Interviewer: How does a small protein cover a greasy patch that has arginines and asparagines around its edge?

Designer: It has to suit both the nonpolar side chains and their charged or polar neighbors. That is the problem a 64-residue minibinder faces at this mostly helical site on an IrrE N-terminal-like domain-containing protein from Moraxellaceae. All structures and binding effects here are model predictions, and experiments might show something different.

Interviewer: The target sequence is: MAKNDEYVLRGQRVNPMKPSVIELTAKRAMTVMNINKHTLNFMDVFIEDLWNNYRINVEVHDDSEWFGFAEALCDPSTFTISIPNALYSRITKLRDREALYIFFHELGHLLLGHKPALHYSLLPPTKFEDAEWQADFFADVILNRLGWIADKQLKLILE

The starting binder is: MKVLKEFGMNFEELVELMKKVSSTPSEFQKLFVLFIQSLDSPEKDEELMKLLKEEIKRKKKKQE

Backbone model:
Amino acid sequence: MAKNDEYVLRGQRVNPMKPSVIELTAKRAMTVMNINKHTLNFMDVFIEDLWNNYRINVEVHDDSEWFGFAEALCDPSTFTISIPNALYSRITKLRDREALYIFFHELGHLLLGHKPALHYSLLPPTKFEDAEWQADFFADVILNRLGWIADKQLKLILE
Amino acid sequence: MKVLKEFGMNFEELVELMKKVSSTPSEFQKLFVLFIQSLDSPEKDEELMKLLKEEIKRKKKKQE
Repeated sequence: MAKNDEYVLRGQRVNPMKPSVIELTAKRAMTVMNINKHTLNFMDVFIEDLWNNYRINVEVHDDSEWFGFAEALCDPSTFTISIPNALYSRITKLRDREALYIFFHELGHLLLGHKPALHYSLLPPTKFEDAEWQADFFADVILNRLGWIADKQLKLILE
Repeated sequence: MKVLKEFGMNFEELVELMKKVSSTPSEFQKLFVLFIQSLDSPEKDEELMKLLKEEIKRKKKKQE
């Protein structure tokens, strides 16, 4: 009898990754890329320098060209993160926690090595095999480690 | 990390080395992802060291 409550993938099925492995990967990325509380004050500079520093391409699109299908996109084949201008403004000018989460989610796709690939398994998928879950966890680790400069805290200072 | 000790470098120096030895952005990106993931995988650490040594050797031969 097939189970009716099997996990439903949000993204592509990938090789499973333990939470501990994702946490170590996120911590390494923060150290290597100097992602810290000071970076949140200079996200425009951080993003502008990603190509020169790490060959990560960030494309900012006019909102009129953005179809609203997703808040951001990642293309691992070109090592590119694509975001609409409205989201870019939330990241760089407002230090919006949700916008930062979305950005680090897409970075997670690149640094966790999420590429289009055929995944073979006779077993039902688990959340640990879900690229979207892995990228969410990656972003969660980064934002939790940056928690003192959360969007709410910055708004209190500026308001 | 074995790769940092092997080359006697800090993180910034290693990333700069990866840029210098890479002929294309794609080559650098492969090295960088391996580096980011190497803490959780001795195999990835060994692969990174192998690729770096091969690229350094290739650059030396080209300059001769």

How do they meet?

Designer: Mainly through the binder's third helix, whose F32 and I36 lie against a patch formed by target A29, V32, M33, Y54 and L111. From the binder's second helix, F11 touches target T31 and V32, while K19 reaches target N52 and N53.

Interviewer: With that as the working design, what does E64->Q do at the binder's tail?

Designer: The calculation is indifferent to it. Neither glutamate nor glutamine keeps contact with the target, so the charge removed lies outside the interface. E64 stays.

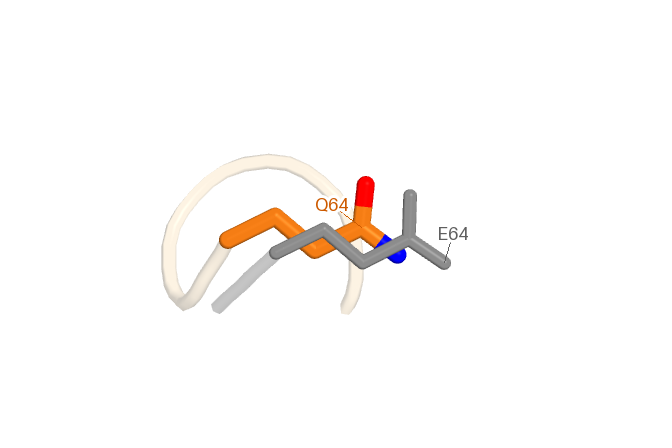
E64->Q is shown with the old side chain gray and the new one orange; target residues, blue in other close-ups, are too distant to draw. These views use one predicted model apiece and draw its polar contacts as dashes; some don't hold up in repeat predictions, and the text doesn't count them.

Interviewer: What about K19->Y in the second helix?

Designer: It is disfavored by the calculation. Lysine rests on target N53 and hydrogen-bonds to the backbone of N52 and N53, despite the nearby positive charge of target R55. Tyrosine trades these contacts for packing and a hydrogen bond with R55, which binder P25 now touches too. The backbone bonds seem to be worth more, and K19 stays.

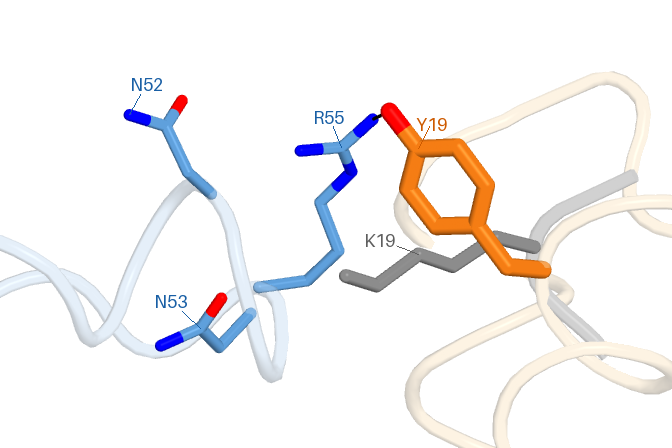
K19->Y is shown with target N52, N53 and R55.

Interviewer: And S22->A, in the loop after that helix?

Designer: The prediction is about the same. With or without its hydroxyl, this residue has no lasting partner on the target. Serine remains.

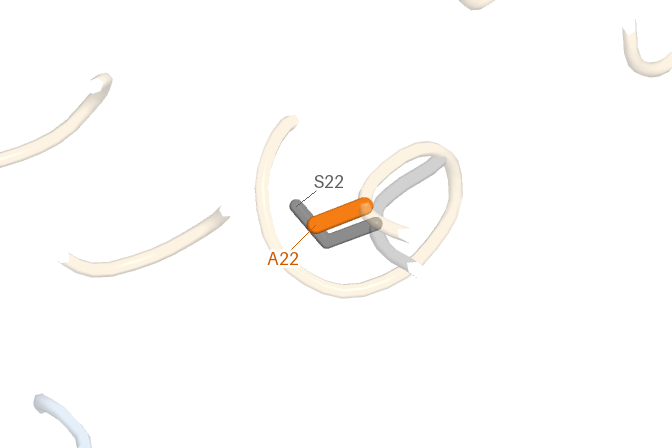
S22->A is shown with no target residue near enough to draw.

Interviewer: How does F28->Y fare in the third helix?

Designer: The calculation disfavors it, so F28 is retained. Both rings lie against target Y54 and R55, and tyrosine adds a hydrogen bond to the Y54 backbone, but binder Q29 loses its packing against R55. Accommodating the hydroxyl may cost more than the new bond returns.

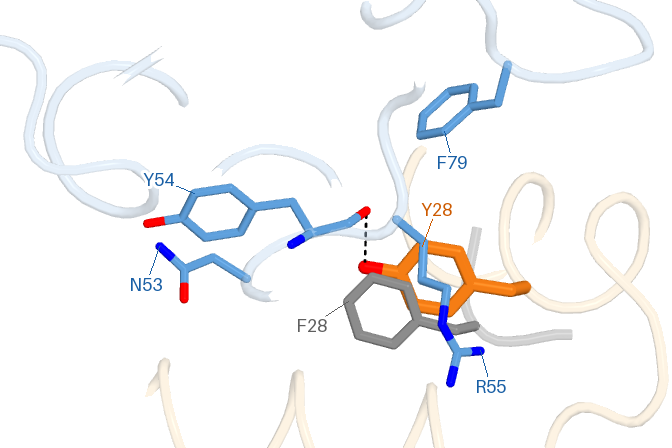
F28->Y is shown with target N53, Y54, R55 and F79.

Interviewer: Farther along that helix, what happens with D40->A?

Designer: It is strongly favored by the calculation and enters the working design. Aspartate only grazes target V21, whereas alanine settles against V21 and L24, and binder I36 gains contact with target L111. A carboxylate is costly to pull out of water beside nonpolar residues, so a small methyl group probably lets the helix sit more comfortably.

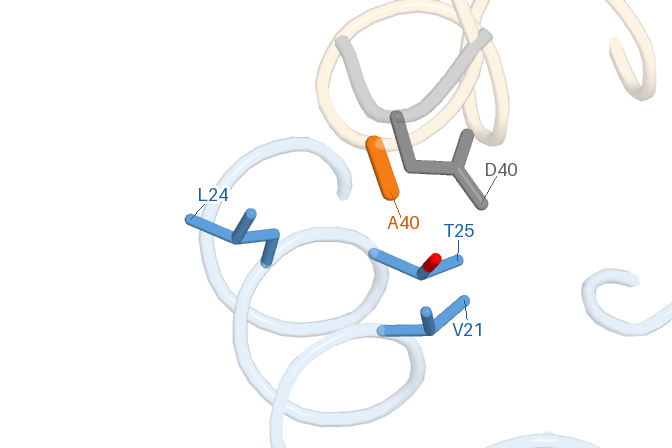
D40->A is shown with target V21, L24 and T25.

Interviewer: What does A40->L do at the same position?

Designer: That edit is strongly disfavored. Leucine keeps contact with target V21 but loses L24, and binder I36 comes away from target L111. Since both side chains are nonpolar, size is the likely problem: leucine may prop the helix off the surface. A40 is kept.

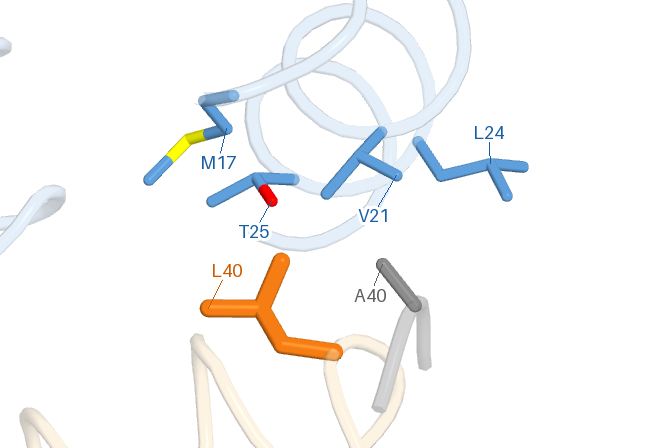
A40->L is shown with target M17, V21, L24 and T25.

Interviewer: And Q37->A, also in the third helix?

Designer: It comes out level with the working design. Glutamine hydrogen-bonds to the backbone of target L111 and L112, while alanine merely brushes target T25. Those bonds may do little more than replace bonds to water. Q37 stays.

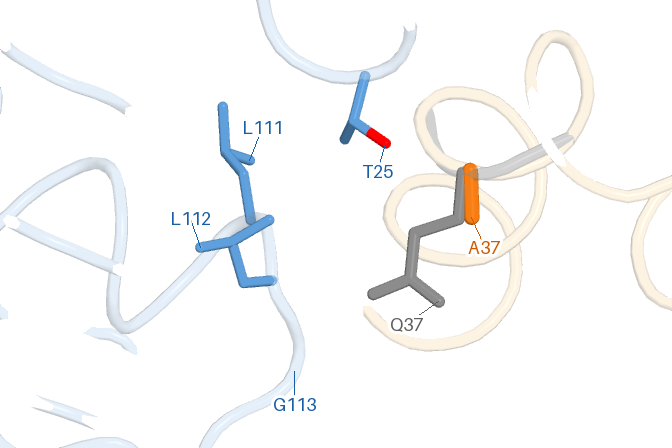
Q37->A is shown with target T25, L111, L112 and G113.

Interviewer: How about L39->E, two residues along?

Designer: The calculation has no preference, and L39 remains. Leucine lies against target L24 and R28. Glutamate keeps the L24 contact and forms a salt bridge with R28, apparently an even exchange for the nonpolar packing on that arginine.

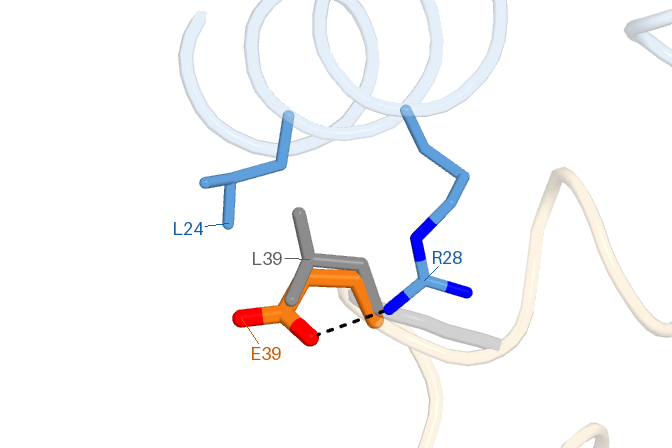
L39->E is shown with target L24 and R28.

Interviewer: What comes of F32->V, in the middle of that binder helix?

Designer: It is disfavored by the calculation. Phenylalanine spans target V32, M33, Y54 and L111, but valine hardly reaches M33 and Y54. Binder V15 and I36 pick up contacts with target Y54 and M33, respectively. Meanwhile, binder K19 loses its bond to the target N53 backbone and moves away from R55, and binder P25 leaves target W51. The large ring appears to seat the surrounding interface, and it stays.

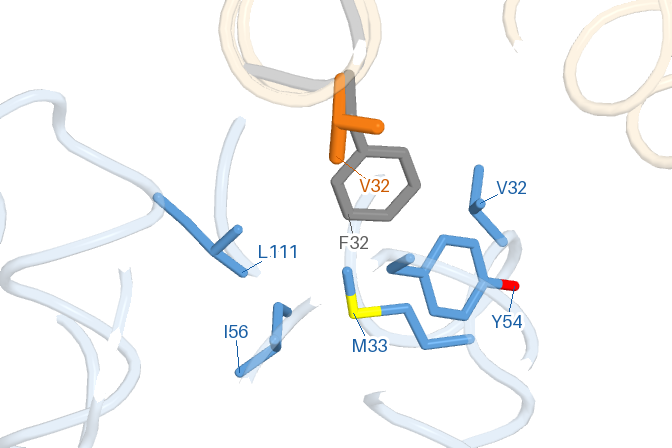
Binder F32->V is shown with target V32, M33, Y54, I56 and L111.

Interviewer: Back in the second helix, what about F11->D?

Designer: The calculation favors it, and D11 joins A40 in the working design. Before the edit, phenylalanine touches target R28, T31 and V32. Aspartate keeps the V32 contact and makes a salt bridge with R28. Binder F35 and S38 give up hydrogen bonds to R28, and binder L39 loses target L24, so the charge pairing seems to outweigh several losses.

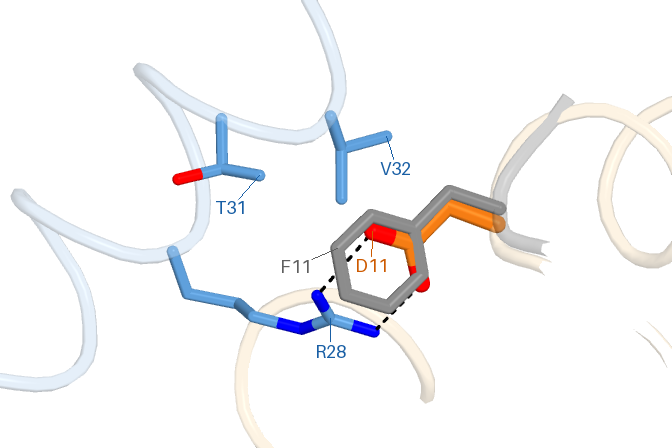
F11->D is shown with target R28, T31 and V32.

Interviewer: What does I36->V do in the third helix?

Designer: It makes no clear difference to the prediction. Valine preserves isoleucine's contacts with target A29 and L111, although both this position and binder D11 lose touch with target V32. A shorter branched side chain seems adequate, but I36 is retained.

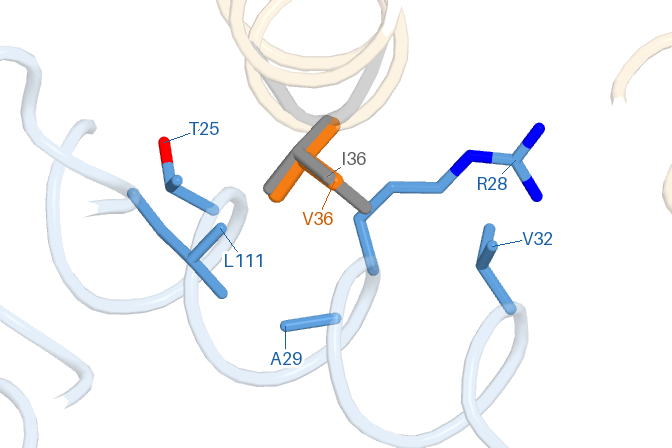
I36->V is shown with target T25, R28, A29, V32 and L111.

Interviewer: And next door, F35->L?

Designer: It is neither favored nor disfavored. The ring's contact with target V32 disappears, while the leucine's backbone hydrogen-bonds to target R28 and binder L39 regains target L24. These changes may cancel out. F35 stays.

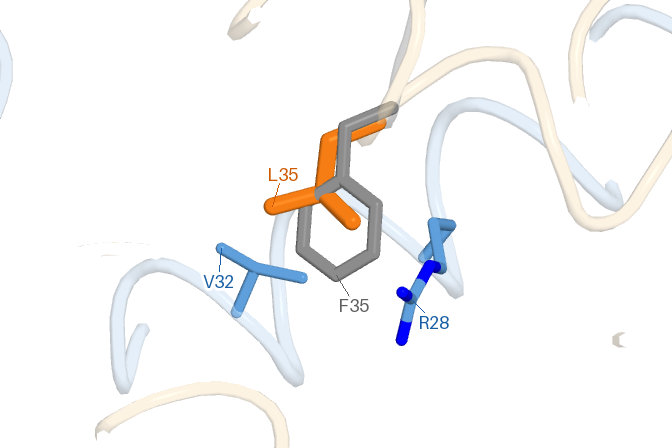
F35->L is shown with target R28 and V32.

Interviewer: How does Q37->A fare now that the binder carries D11?

Designer: Again the calculation is indifferent. The hydrogen bonds to the backbone of target L111 and L112 vanish, and alanine finds no stable contact in their place. Glutamine remains, though it looks dispensable in both backgrounds.

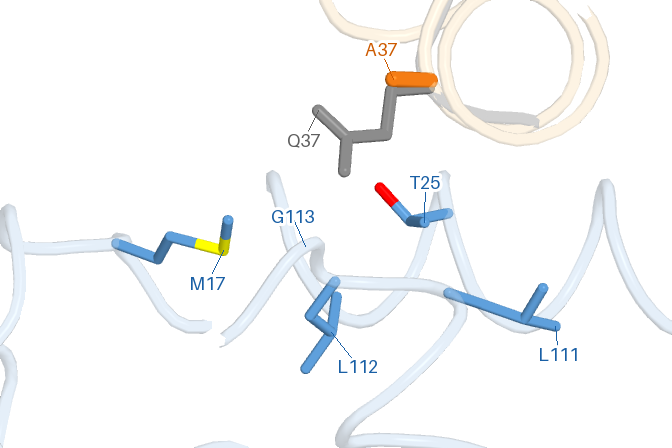
Q37->A is shown with target M17, T25, L111, L112 and G113.

Interviewer: What about K19->R in the second helix?

Designer: It ranks alongside the working design, which keeps lysine. Arginine loses the bond to target N52 but retains the packing and backbone bond at N53. Binder P25 gains contact with target R55, and binder Q37 with target L112. Unlike tyrosine, arginine is a flexible, positive donor that still reaches N53, which may explain why it is tolerated.

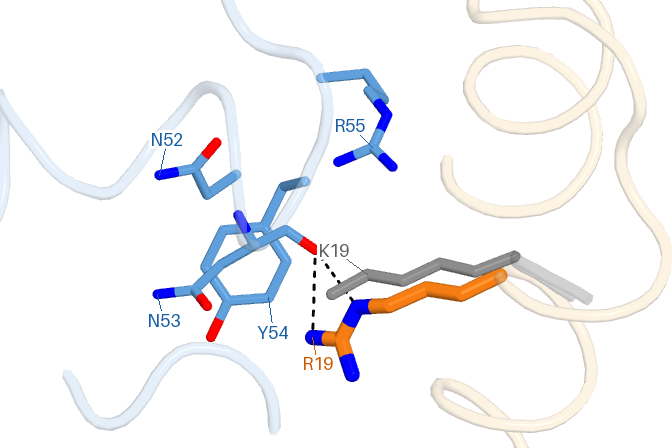
K19->R is shown with target N52, N53, Y54 and R55.

Interviewer: And M49->I in the fourth helix?

Designer: The prediction hardly moves. Neither side chain engages the target consistently, so the change in shape has no direct contact to alter. M49 stays.

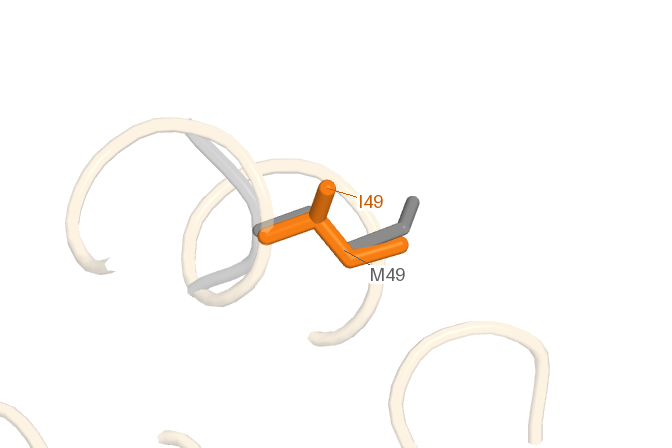
M49->I is shown with no target residue near enough to draw.

Interviewer: Returning to the third helix, what does L39->N do?

Designer: The calculation rates the two alike. Asparagine rests against target R28 as leucine does, suggesting that this contact does not need a nonpolar side chain. Leucine is kept.

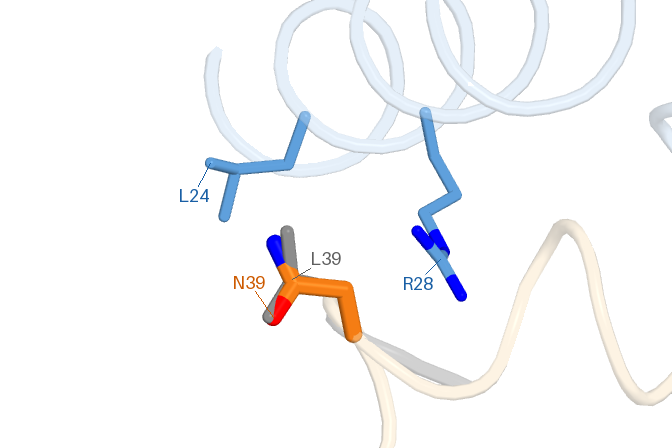
L39->N is shown with target L24 and R28.

Interviewer: How does V15->I turn out in the second helix?

Designer: It is about neutral, so V15 remains. Valine skims target V32 and N53. Isoleucine adds only a glancing touch on target Y54, while binder D11 loses contact with target V32. The extra carbon apparently brings no firm packing.

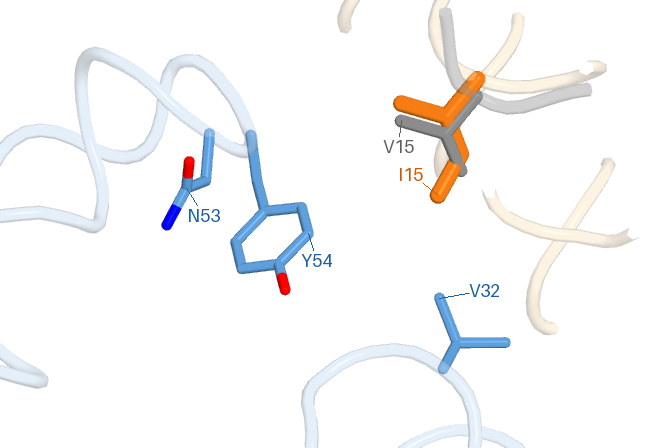
V15->I is shown with target V32, N53 and Y54.

Interviewer: What happens with F28->A in the third helix?

Designer: The calculation leans neither way. The ring's packing against target Y54 and R55 shrinks to a faint touch on R55, but binder V15 now meets Y54 and binder K19 meets R55. Those neighbors may compensate. F28 stays, although removing its ring is tolerated better than adding a hydroxyl.

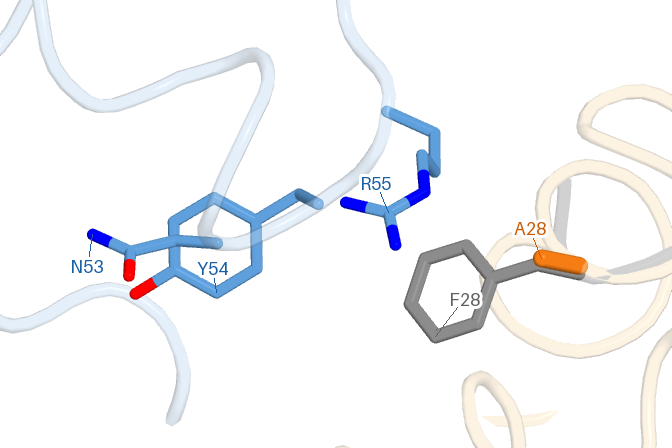
F28->A is shown with target N53, Y54 and R55.

Interviewer: And L39->R, near the end of that helix?

Designer: It leaves the prediction essentially unchanged, and L39 stays. Arginine still lies against target R28, now bringing like charges together, and binder M1 loses its contact with R28. The contacts do not explain why this carries no penalty.

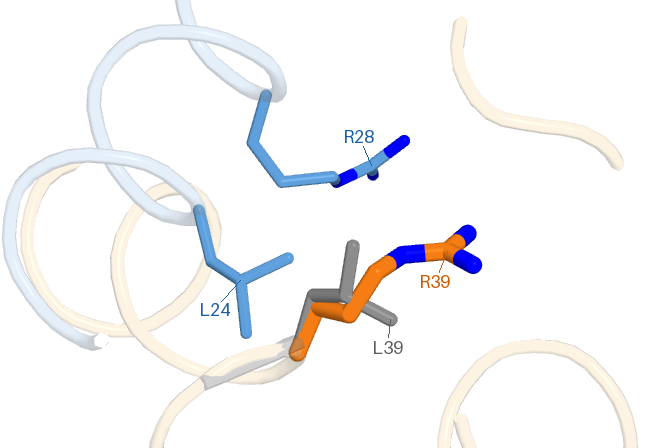
L39->R is shown with target L24 and R28.

Interviewer: Which design ranks highest overall?

Designer: The one carrying D40->A and F11->D. The calculation strongly favors it over the start, and its interface is predicted with confidence.

Its sequence is: MKVLKEFGMNDEELVELMKKVSSTPSEFQKLFVLFIQSLASPEKDEELMKLLKEEIKRKKKKQE

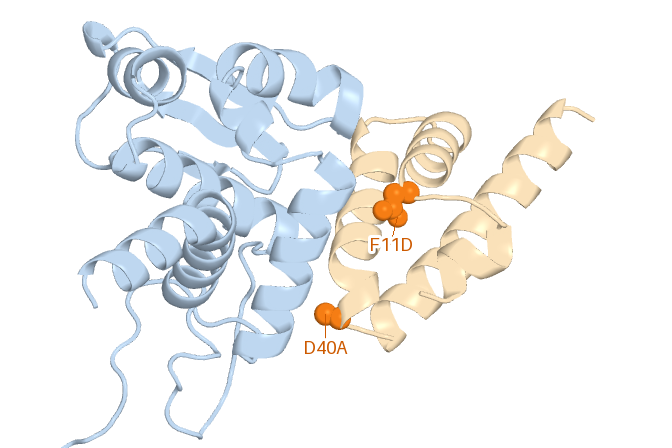
The whole final complex is shown with the target pale blue, the binder pale orange, and the side chains from F11->D and D40->A as orange spheres.

Interviewer: So what does this target want from a binder?

Designer: The predictions favor a helix lying close along the nonpolar patch. At binder position 32, they prefer a large ring that spans target V32, M33, Y54 and L111, supported by isoleucine or valine at binder position 36. At position 40, facing target V21 and L24, they strongly favor small, uncharged alanine over either aspartate or leucine.

Around the edge, they favor an aspartate at binder position 11 to pair with target R28, and lysine or arginine at position 19 to reach the target N53 backbone. Placement appears to matter, since a salt bridge to the same R28 from binder position 39 brings no computed gain. Binder positions 15, 35, 37 and 39 tolerate the replacements tried, though only single edits are compared.

The changes to avoid in the binder, as predicted, are a negative charge or extra bulk at 40, shrinking 32 to valine, and tyrosine at 19 or 28, even where it offers a new hydrogen bond.